Nanobody changes against a bacterial thioesterase domain-containing protein

Target, a bacterial thioesterase domain-containing protein: MRDFYIEKKIYYHDTDCGGVVYYANYLKHLEEARTEYLLSKGINLKELASKDVWFVVAKVVINYKSPARYQDTLKILTRIEKMKASAIKVFQEIIKNETIVVEARTTLLCVGKDFKPIPIPQEVRQSLLAMQ

Starting nanobody, numbered sequentially along its chain: EVQLVESGGGLVQTGDSLRLSCAASGSTISDYAMAWFRQAPGKQRELVARVLRYVFSSYADFAKVRFTISRDTAKQTVYLQMSSLRPEDTAVYYCAVLRFGKWYWGQGTQVTVSS

Here is the predicted structure of the unmutated complex.
């Protein structure tokens, strides 16, 4: 199994006055990584939205292990930890070199146009189950 | 429905350069993973290069130095810049889009490299 990741370079707009990445900005980087992960499986969120299917964040548990600073290059690893009928638990790590910066667990809920839970479409489920 | 139209193929000499273009029509294709594949006579279709929306490109070993994949999302166009072409690069080149784990192909454009 090959880990999926994206790389992000840190610029001043990512940092606070103390020179480290403002903690909330990690959530944006994590979201971008999840989007690219889905795209790497052929899952286009705009296409799903046109069919009244959305994945919304229901819960995030995030642990901040060490700081990142201007000009750091971060590697953001993404994998599916667990898949339920209407939910996906995603595990992500943000790494600088070999040091863990962030660990995060995100629960995505599959919803329809009324924003109530619906089953994950079979084609999406099949695309995500590559390693069974 | 998304349609992919490749262009820019032709007959060239060893050492020449070519740029292949893939125009996409339809909605939302700029958000898909895109790739170039090629198929030489009597061989299986093989990946040349792939590009994701927000991450770097990946290449087959034979292409890593000589070929560059790029995307112009405003024009919904994907390019394959090929340099230092060799006779073994002779093939039909296909643009492809990945949807739900499955590749969908254009019609292809012929590239022929003479010695």
């Amino acid at each position: 199994m090959r880990d999926f990741y994206i790389e992000k370079k840190i610029y001043y707009h990512d940092t606070d006055c103390g020179g480290v990445v403002y903690y909330a900005n990690y959530l944006k980087h994590l979201e971008e990584a999840r989007t690219e992960y889905l795209l790497s499986k052929g899952i286009n969120l705009k296409e799903l939205a046109s069919k009244d299917v959305w994945f919304v964040v229901a819960k995030v548990v995030i642990n901040y292990k060490s700081p990142a600073r201007y000009q750091d290059t971060l590697k953001i690893l993404t994998r599916i930890e667990k898949m339920k009928a209407s939910a996906i638990k995603v595990f992500q790590e943000i790494i600088k070199n070999e040091t863990i910066v962030v660990e995060a667990r995100t629960t995505l809920l599959c919803v329809g146009k009324d924003f109530k839970p619906i089953p994950i479409p079979q084609e999406v489920r099949q695309s995500l189950l590559a390693m069974q | 429905e998304v349609q992919l139209v490749e262009s820019g193929g032709g007959l060239v000499q060893t050492g020449d350069s070519l740029r292949l273009s893939c125009a996409a029509s339809g909605s939302t294709i700029s958000d898909y993973a895109m790739a170039w594949f090629r198929q030489a006579p009597g061989k299986q279709r093989e990946l040349v290069a792939r590009v994701l929306r927000y991450v770097f490109s990946s290449y087959a070993d034979f292409a890593k130095v000589r070929f560059t994949i790029s995307r112009d999302t405003a024009k919904q166009t994907v390019y394959l810049q090929m340099s230092s072409l060799r006779p073994e690069d002779t093939a039909v080149y296909y643009c492809a889009v990945l949807r739900f784990g499955k590749w969908y192909w254009g019609q292809g454009t012929q590239v022929t490299v003479s010695s």

None of these binders was made or assayed; all structures and binding effects are predictions.

1. With D31→P in CDR1 and L98→K and F100→A in CDR3, predicted affinity fell below that of the starting nanobody, which remained the template (the best design so far). Neither could be placed reliably on the target, so no contacts explained the loss.

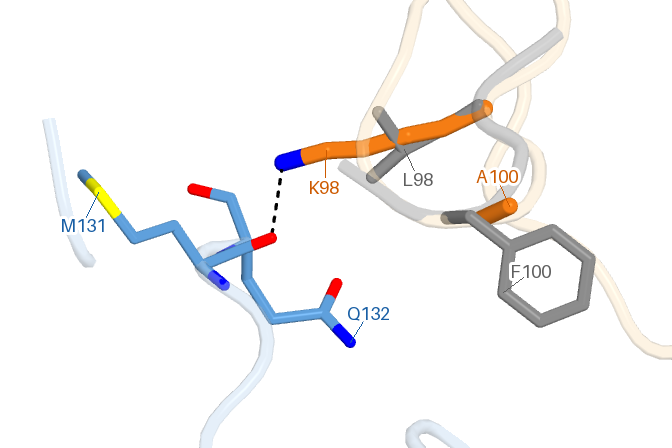
F100→A and L98→K near target M131 and Q132, with the old binder overlaid on the new pose (old side chains gray, new orange, target residues blue). Each close-up shows one of several predicted models, with close polar atoms joined by dashes; the text counts only contacts that most of the models share.

2. A variant with A33→T in CDR1, L52→T in CDR2 and L98→Y in CDR3 came out behind in the prediction. Its position on the target was also uncertain, leaving the cause open.

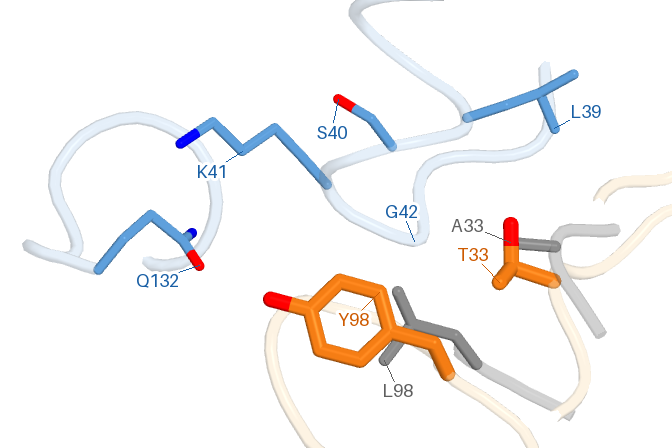
L98→Y and A33→T with target L39 to G42 and Q132.

3. The modelled interaction got weaker with Y32→W, F56→Y, L98→H and G101→S, spread over all three loops. Again there was no dependable complex to interpret.

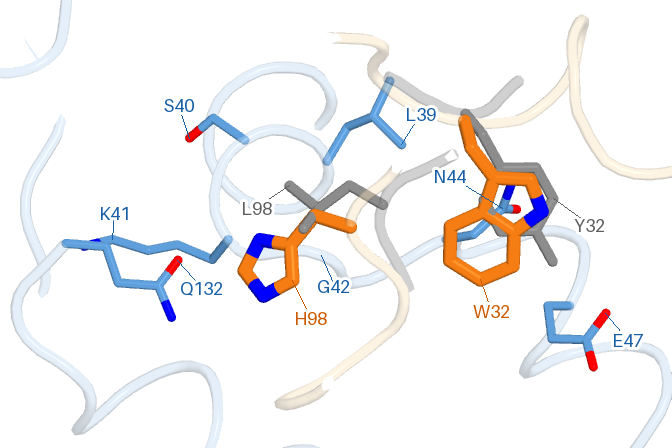
L98→H and Y32→W with target K41, G42, N44 and E47.

4. With R53→P, F56→Y and S57→T in CDR2 and R99→Y in CDR3, predicted affinity rose, and a well-defined complex emerged. Binder P53 rested against target L39, while binder Y99 packed against target E47 and hydrogen-bonded to it. Binder Y56 lay on target I6 and E36, with hydrogen bonds to target E32 and the E7 backbone. Binder T57 made no lasting contact. Tyrosine offers both a ring for packing and a hydroxyl for acidic partners, which plausibly suited this surface, although no change was isolated. This variant became the template.

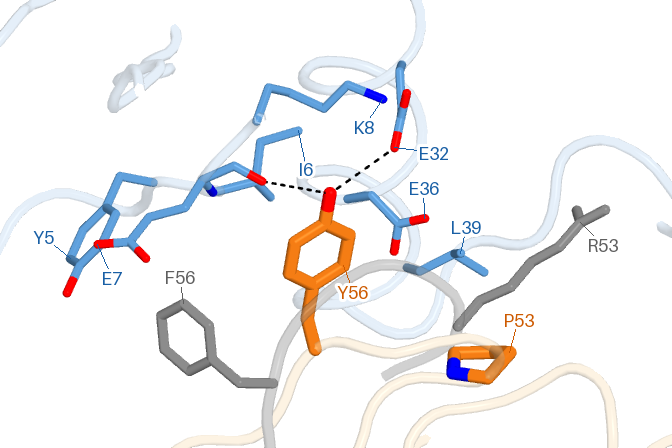
F56→Y and R53→P with target I6, E7, E32, E36 and L39.

5. Combining P53→L, Y99→K and F100→L made predicted affinity fall sharply, and the binder lost its defined placement. In the template, CDR3's F100 had sat among target I43, L48, E123 and V124, its backbone hydrogen-bonded to target G42 and S127. Removing its ring along with that of binder Y99 probably undermined the loop's grip.

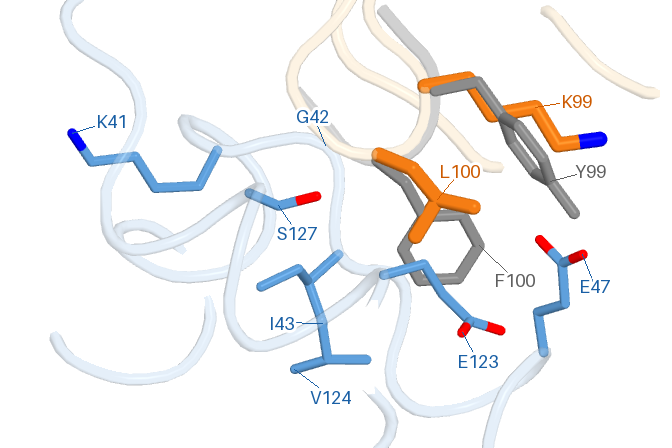
F100→L and Y99→K with target I43, E47, E123 and V124.

6. On its own, R50→N in CDR2 came out far behind in the prediction, with no reliable complex. Binder R50 had only grazed target S40, so direct contact did not explain so large a loss. The long side chain may have supported the neighbouring loops.

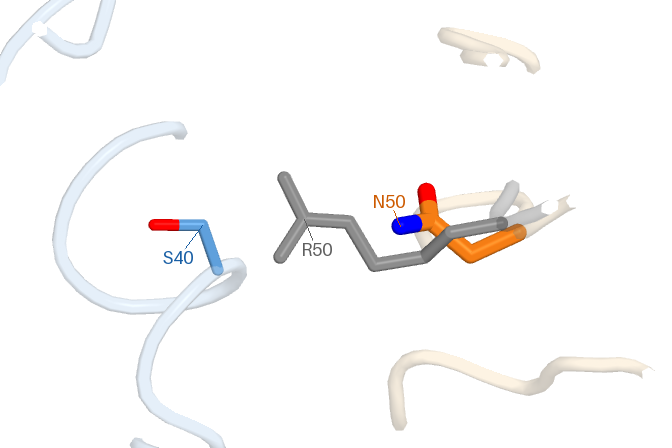
R50→N beside target S40.

7. The modelled interaction became much weaker with R50→Q, P53→E and Y99→F, and the binding geometry was uncertain. The variant put a charge where binder P53 had met hydrophobic target L39, and lacked the hydroxyl suited to target E47. Either could have hurt, though losing binder R50 might have been enough.

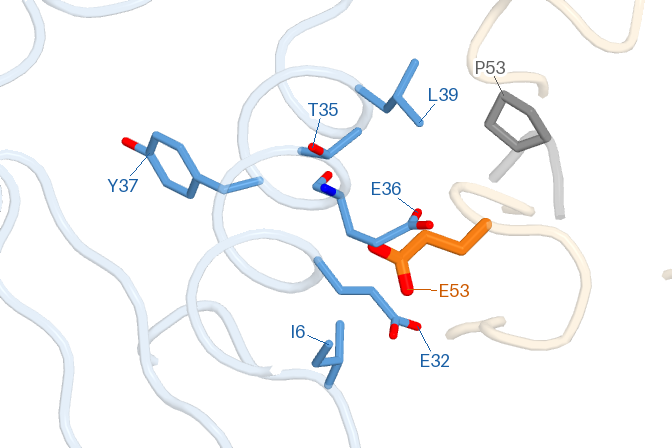
P53→E, overlaid on the template's pose, with target T35, E36 and L39.

8. R50→Y, Y56→L, F100→L and G101→V together sent predicted affinity steeply down, leaving no trustworthy pose. Binder G101 in CDR3 had used its backbone to hydrogen-bond to target S127 and the K41 backbone. Branched valine may have hindered that close approach, but the binder also lost R50 and two interface rings.

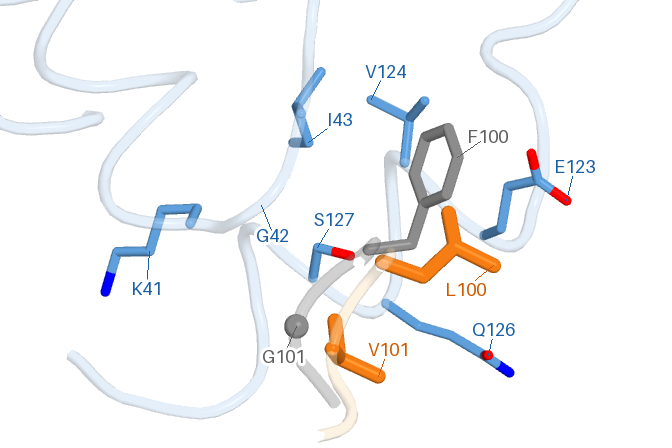
F100→L and G101→V, overlaid on the template's pose, with target K41, I43, V124 and S127.

9. Three CDR2 changes, L52→F, P53→F and Y56→E, finished far behind in the prediction, without a settled placement. Binder L52 had fitted against target F4, E36 and S40. Two added rings may have crowded this region, and glutamate at binder position 56 risked repulsion from target E32 and E36.

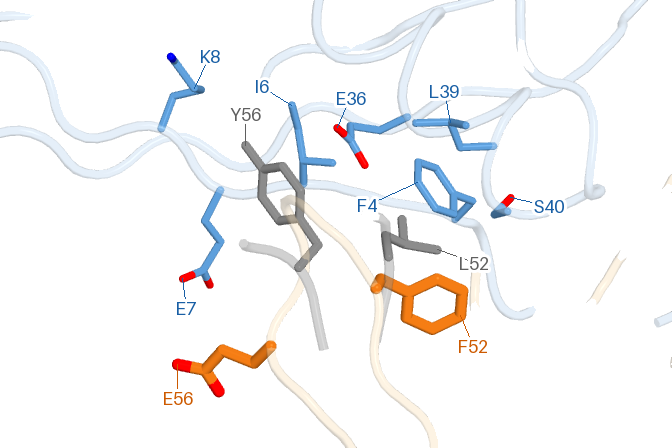
L52→F and Y56→E with target F4, I6, E36 and S40.

10. Predicted affinity dropped heavily with Y54→N in CDR2 and L98→E and G101→S in CDR3. In the template, binder Y54 had leaned on target L39, and binder L98 on target K41 and G42. Polar replacements probably covered these surfaces less well, though the new complex was too uncertain to show it.

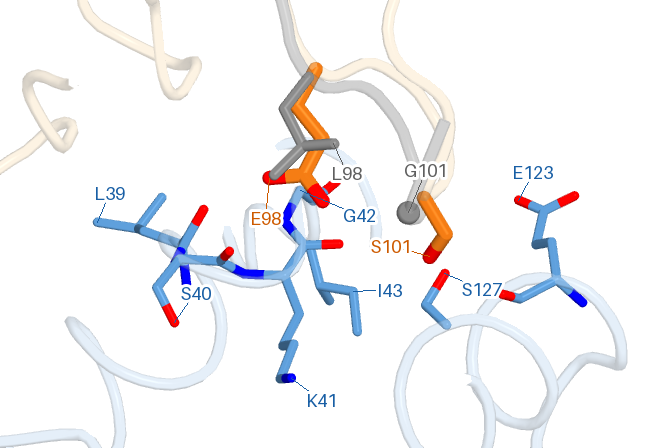
L98→E and G101→S, overlaid on the template's pose, with target K41, G42 and S127.

11. Y32→D and A33→G in CDR1, together with L98→R, made the modelled interaction far weaker and its geometry unclear. Binder Y32 had packed against target G42 and N44 and hydrogen-bonded to E47, whereas binder A33 had just brushed target L39. Like charges may have been the problem, with aspartate near target E47 and arginine near target K41.

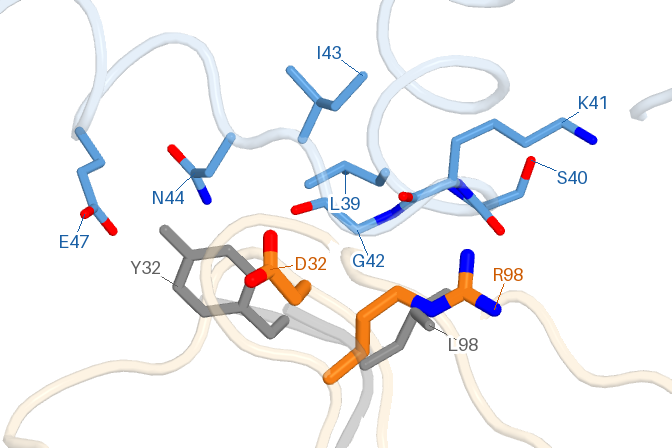
L98→R and Y32→D, overlaid on the template's pose, with target K41, G42, N44 and E47.

12. With F100→L alone, predicted affinity fell. Leucine kept the backbone hydrogen bond to target G42 and the packing against E123, but lost target I43, L48 and V124. The backbone bonds from binder positions 100 and 101 to target S127 also disappeared. Hydrophobicity alone seemed insufficient: this patch apparently needed the reach and flat shape of the ring.

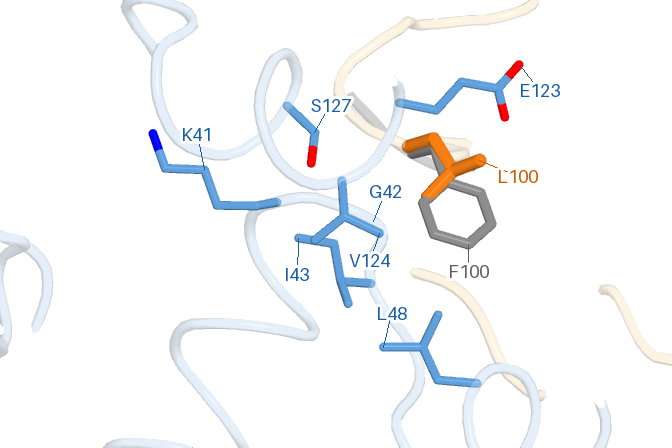
F100→L with target I43, L48, E123, V124 and S127.

13. The single change Y54→F came out ahead in the prediction. Both CDR2 rings packed against target L39, so the contacts did not account for the gain. Possibly the hydroxyl had been costly to shield from water beside a nonpolar residue. F54 was carried into the template.

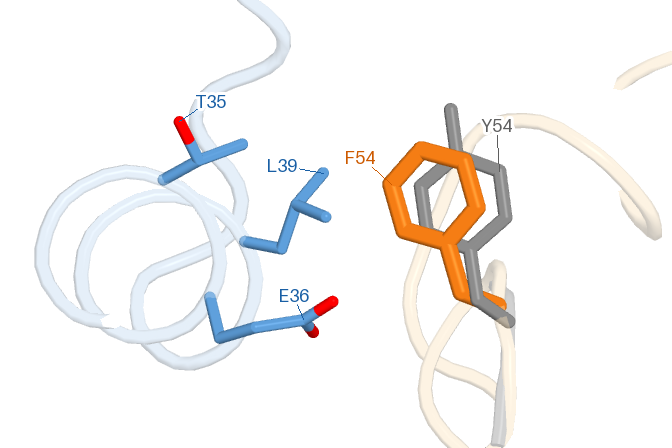
Y54→F with target T35, E36 and L39.

14. With A33→L in CDR1, V55→G in CDR2 and W103→Y in CDR3, the modelled interaction got stronger. Binder L33 packed against target S40, where alanine had only skimmed target L39. Binder position 55 had no stable contact before or after, and position 103 gave up a marginal one with target Q132. Elsewhere, binder F54 gained packing with target E36, and binder Y32 lost it with target G42. Leucine may have filled spare room, but its share of the gain could not be separated. All three changes entered the template.

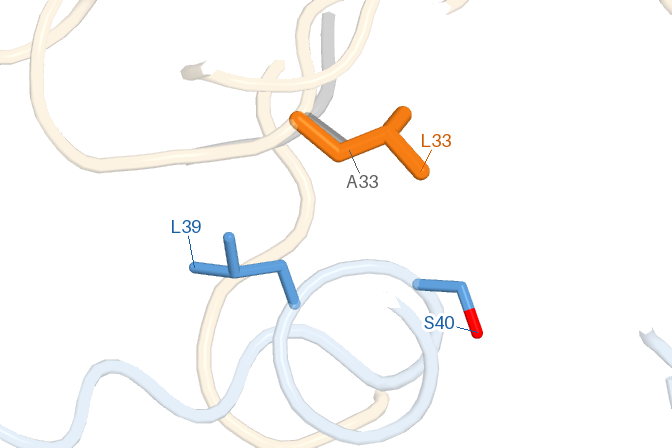
A33→L with target L39 and S40.

15. D31→F, Y32→H, L98→Q and F100→T left the variant far behind in the prediction, with no dependable pose. Binder D31 in CDR1 had formed a salt bridge with target K46 and a backbone hydrogen bond to target N44. Phenylalanine could not supply that charge pair, and the polar CDR3 replacements probably sacrificed packing as well.

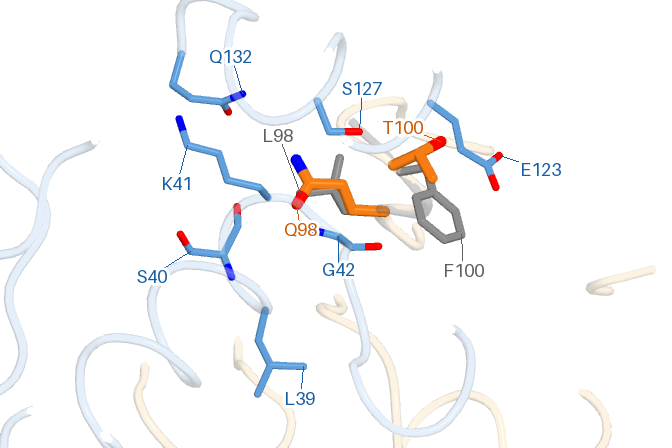
F100→T and L98→Q, overlaid on the template's pose, with target K41, G42, E123 and S127.

16. A large fall in predicted affinity followed D31→S, Y56→V, Y99→T and G101→N, and the complex became ill-defined. Shorter side chains probably could not reach target I6, E36 and E47 as the tyrosines had. The loss of the binder's charge at 31 and flexible glycine at 101 may have contributed.

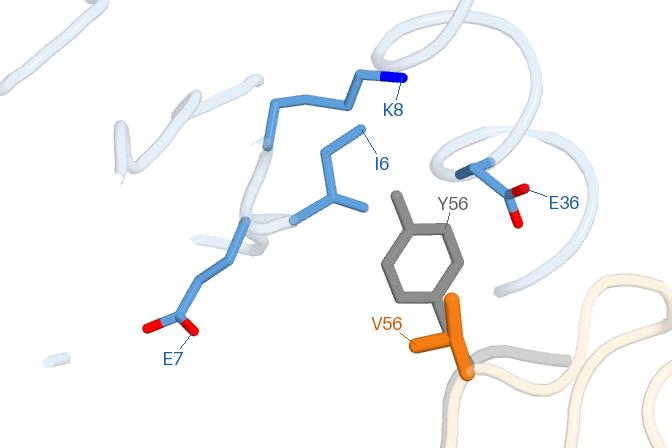
Y56→V, overlaid on the template's pose, with target I6, E7, K8 and E36.

17. F100→N by itself made the modelled interaction much weaker. Asparagine preserved the backbone hydrogen bonds to target G42 and S127 and the contact with E123, but no longer packed against target I43, L48 or V124. Because the hydrogen bonds survived, the loss pointed to nonpolar packing as the ring's main contribution.

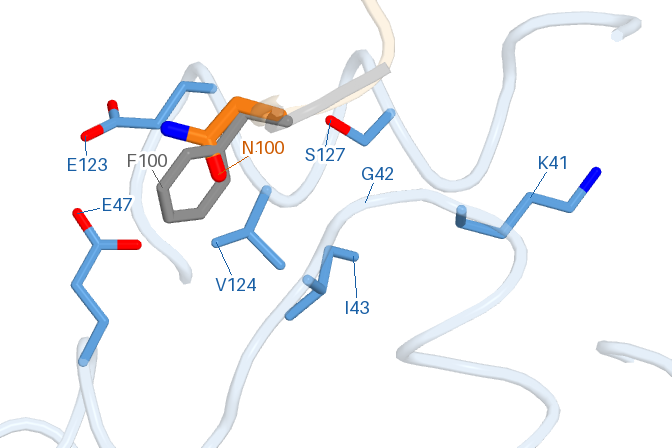
F100→N with target G42, I43, E123, V124 and S127.

18. The variant carrying D31→Q, F54→Q, Y56→K and F100→I came out far behind in the prediction and could not be placed with confidence. It lacked the acidic partner for target K46 and three rings that had covered target L39, I6 and the patch around I43. Several of these losses probably added up.

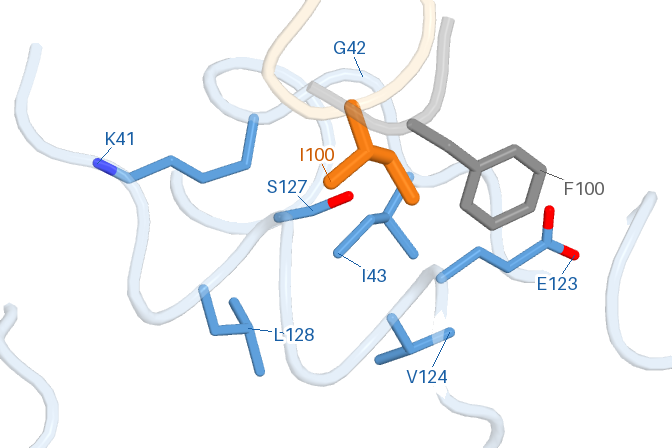
F100→I, overlaid on the template's pose, with target I43, E123, V124 and S127.

Variant 14 was the best design overall, far ahead of the start in predicted affinity. It carried A33→L, R53→P, Y54→F, V55→G, F56→Y, S57→T, R99→Y and W103→Y, and its interface was modelled with confidence.

Final nanobody: EVQLVESGGGLVQTGDSLRLSCAASGSTISDYLMAWFRQAPGKQRELVARVLPFGYTSYADFAKVRFTISRDTAKQTVYLQMSSLRPEDTAVYYCAVLYFGKYYWGQGTQVTVSS

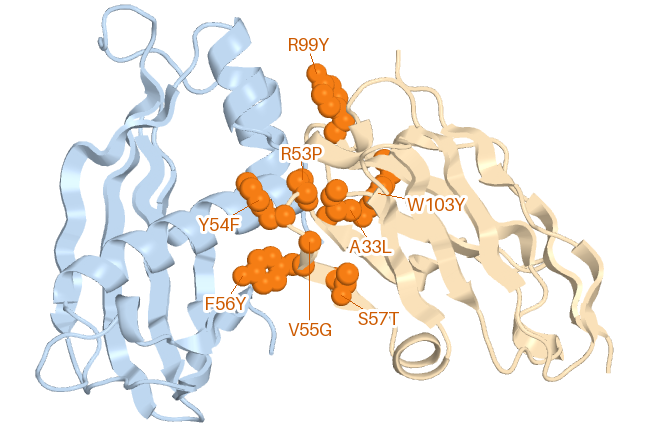
The final complex, with the target pale blue, the binder pale orange and side chains that differ from the start as orange spheres.

The predictions favored a binder that engaged this mostly helical site with all three loops. In CDR3, the clearest preference was phenylalanine at 100, against target I43, L48 and V124. Around it sat nonpolar L98, a tyrosine at 99 for target E47, and glycine at 101, with the loop's backbone bonded to target K41, G42 and S127.

In CDR2, the favored design offered nonpolar L52, P53 and F54 to the surface around target L39, with phenylalanine preferred over tyrosine at 54. Binder Y56 both packed against target I6 and E36 and bonded to the E7 backbone. CDR1 supplied an acid at 31 for target K46, a tyrosine at 32 for target N44 and E47, and a leucine at 33 for target S40.

Single changes argued against a smaller or polar residue at binder position 100, and against exchanging R50 for asparagine despite its slight contact. Less certainly, since the evidence came from combined changes, the predictions disfavored stripping away interface rings, making the packing positions polar, or placing charges beside like charges on the target.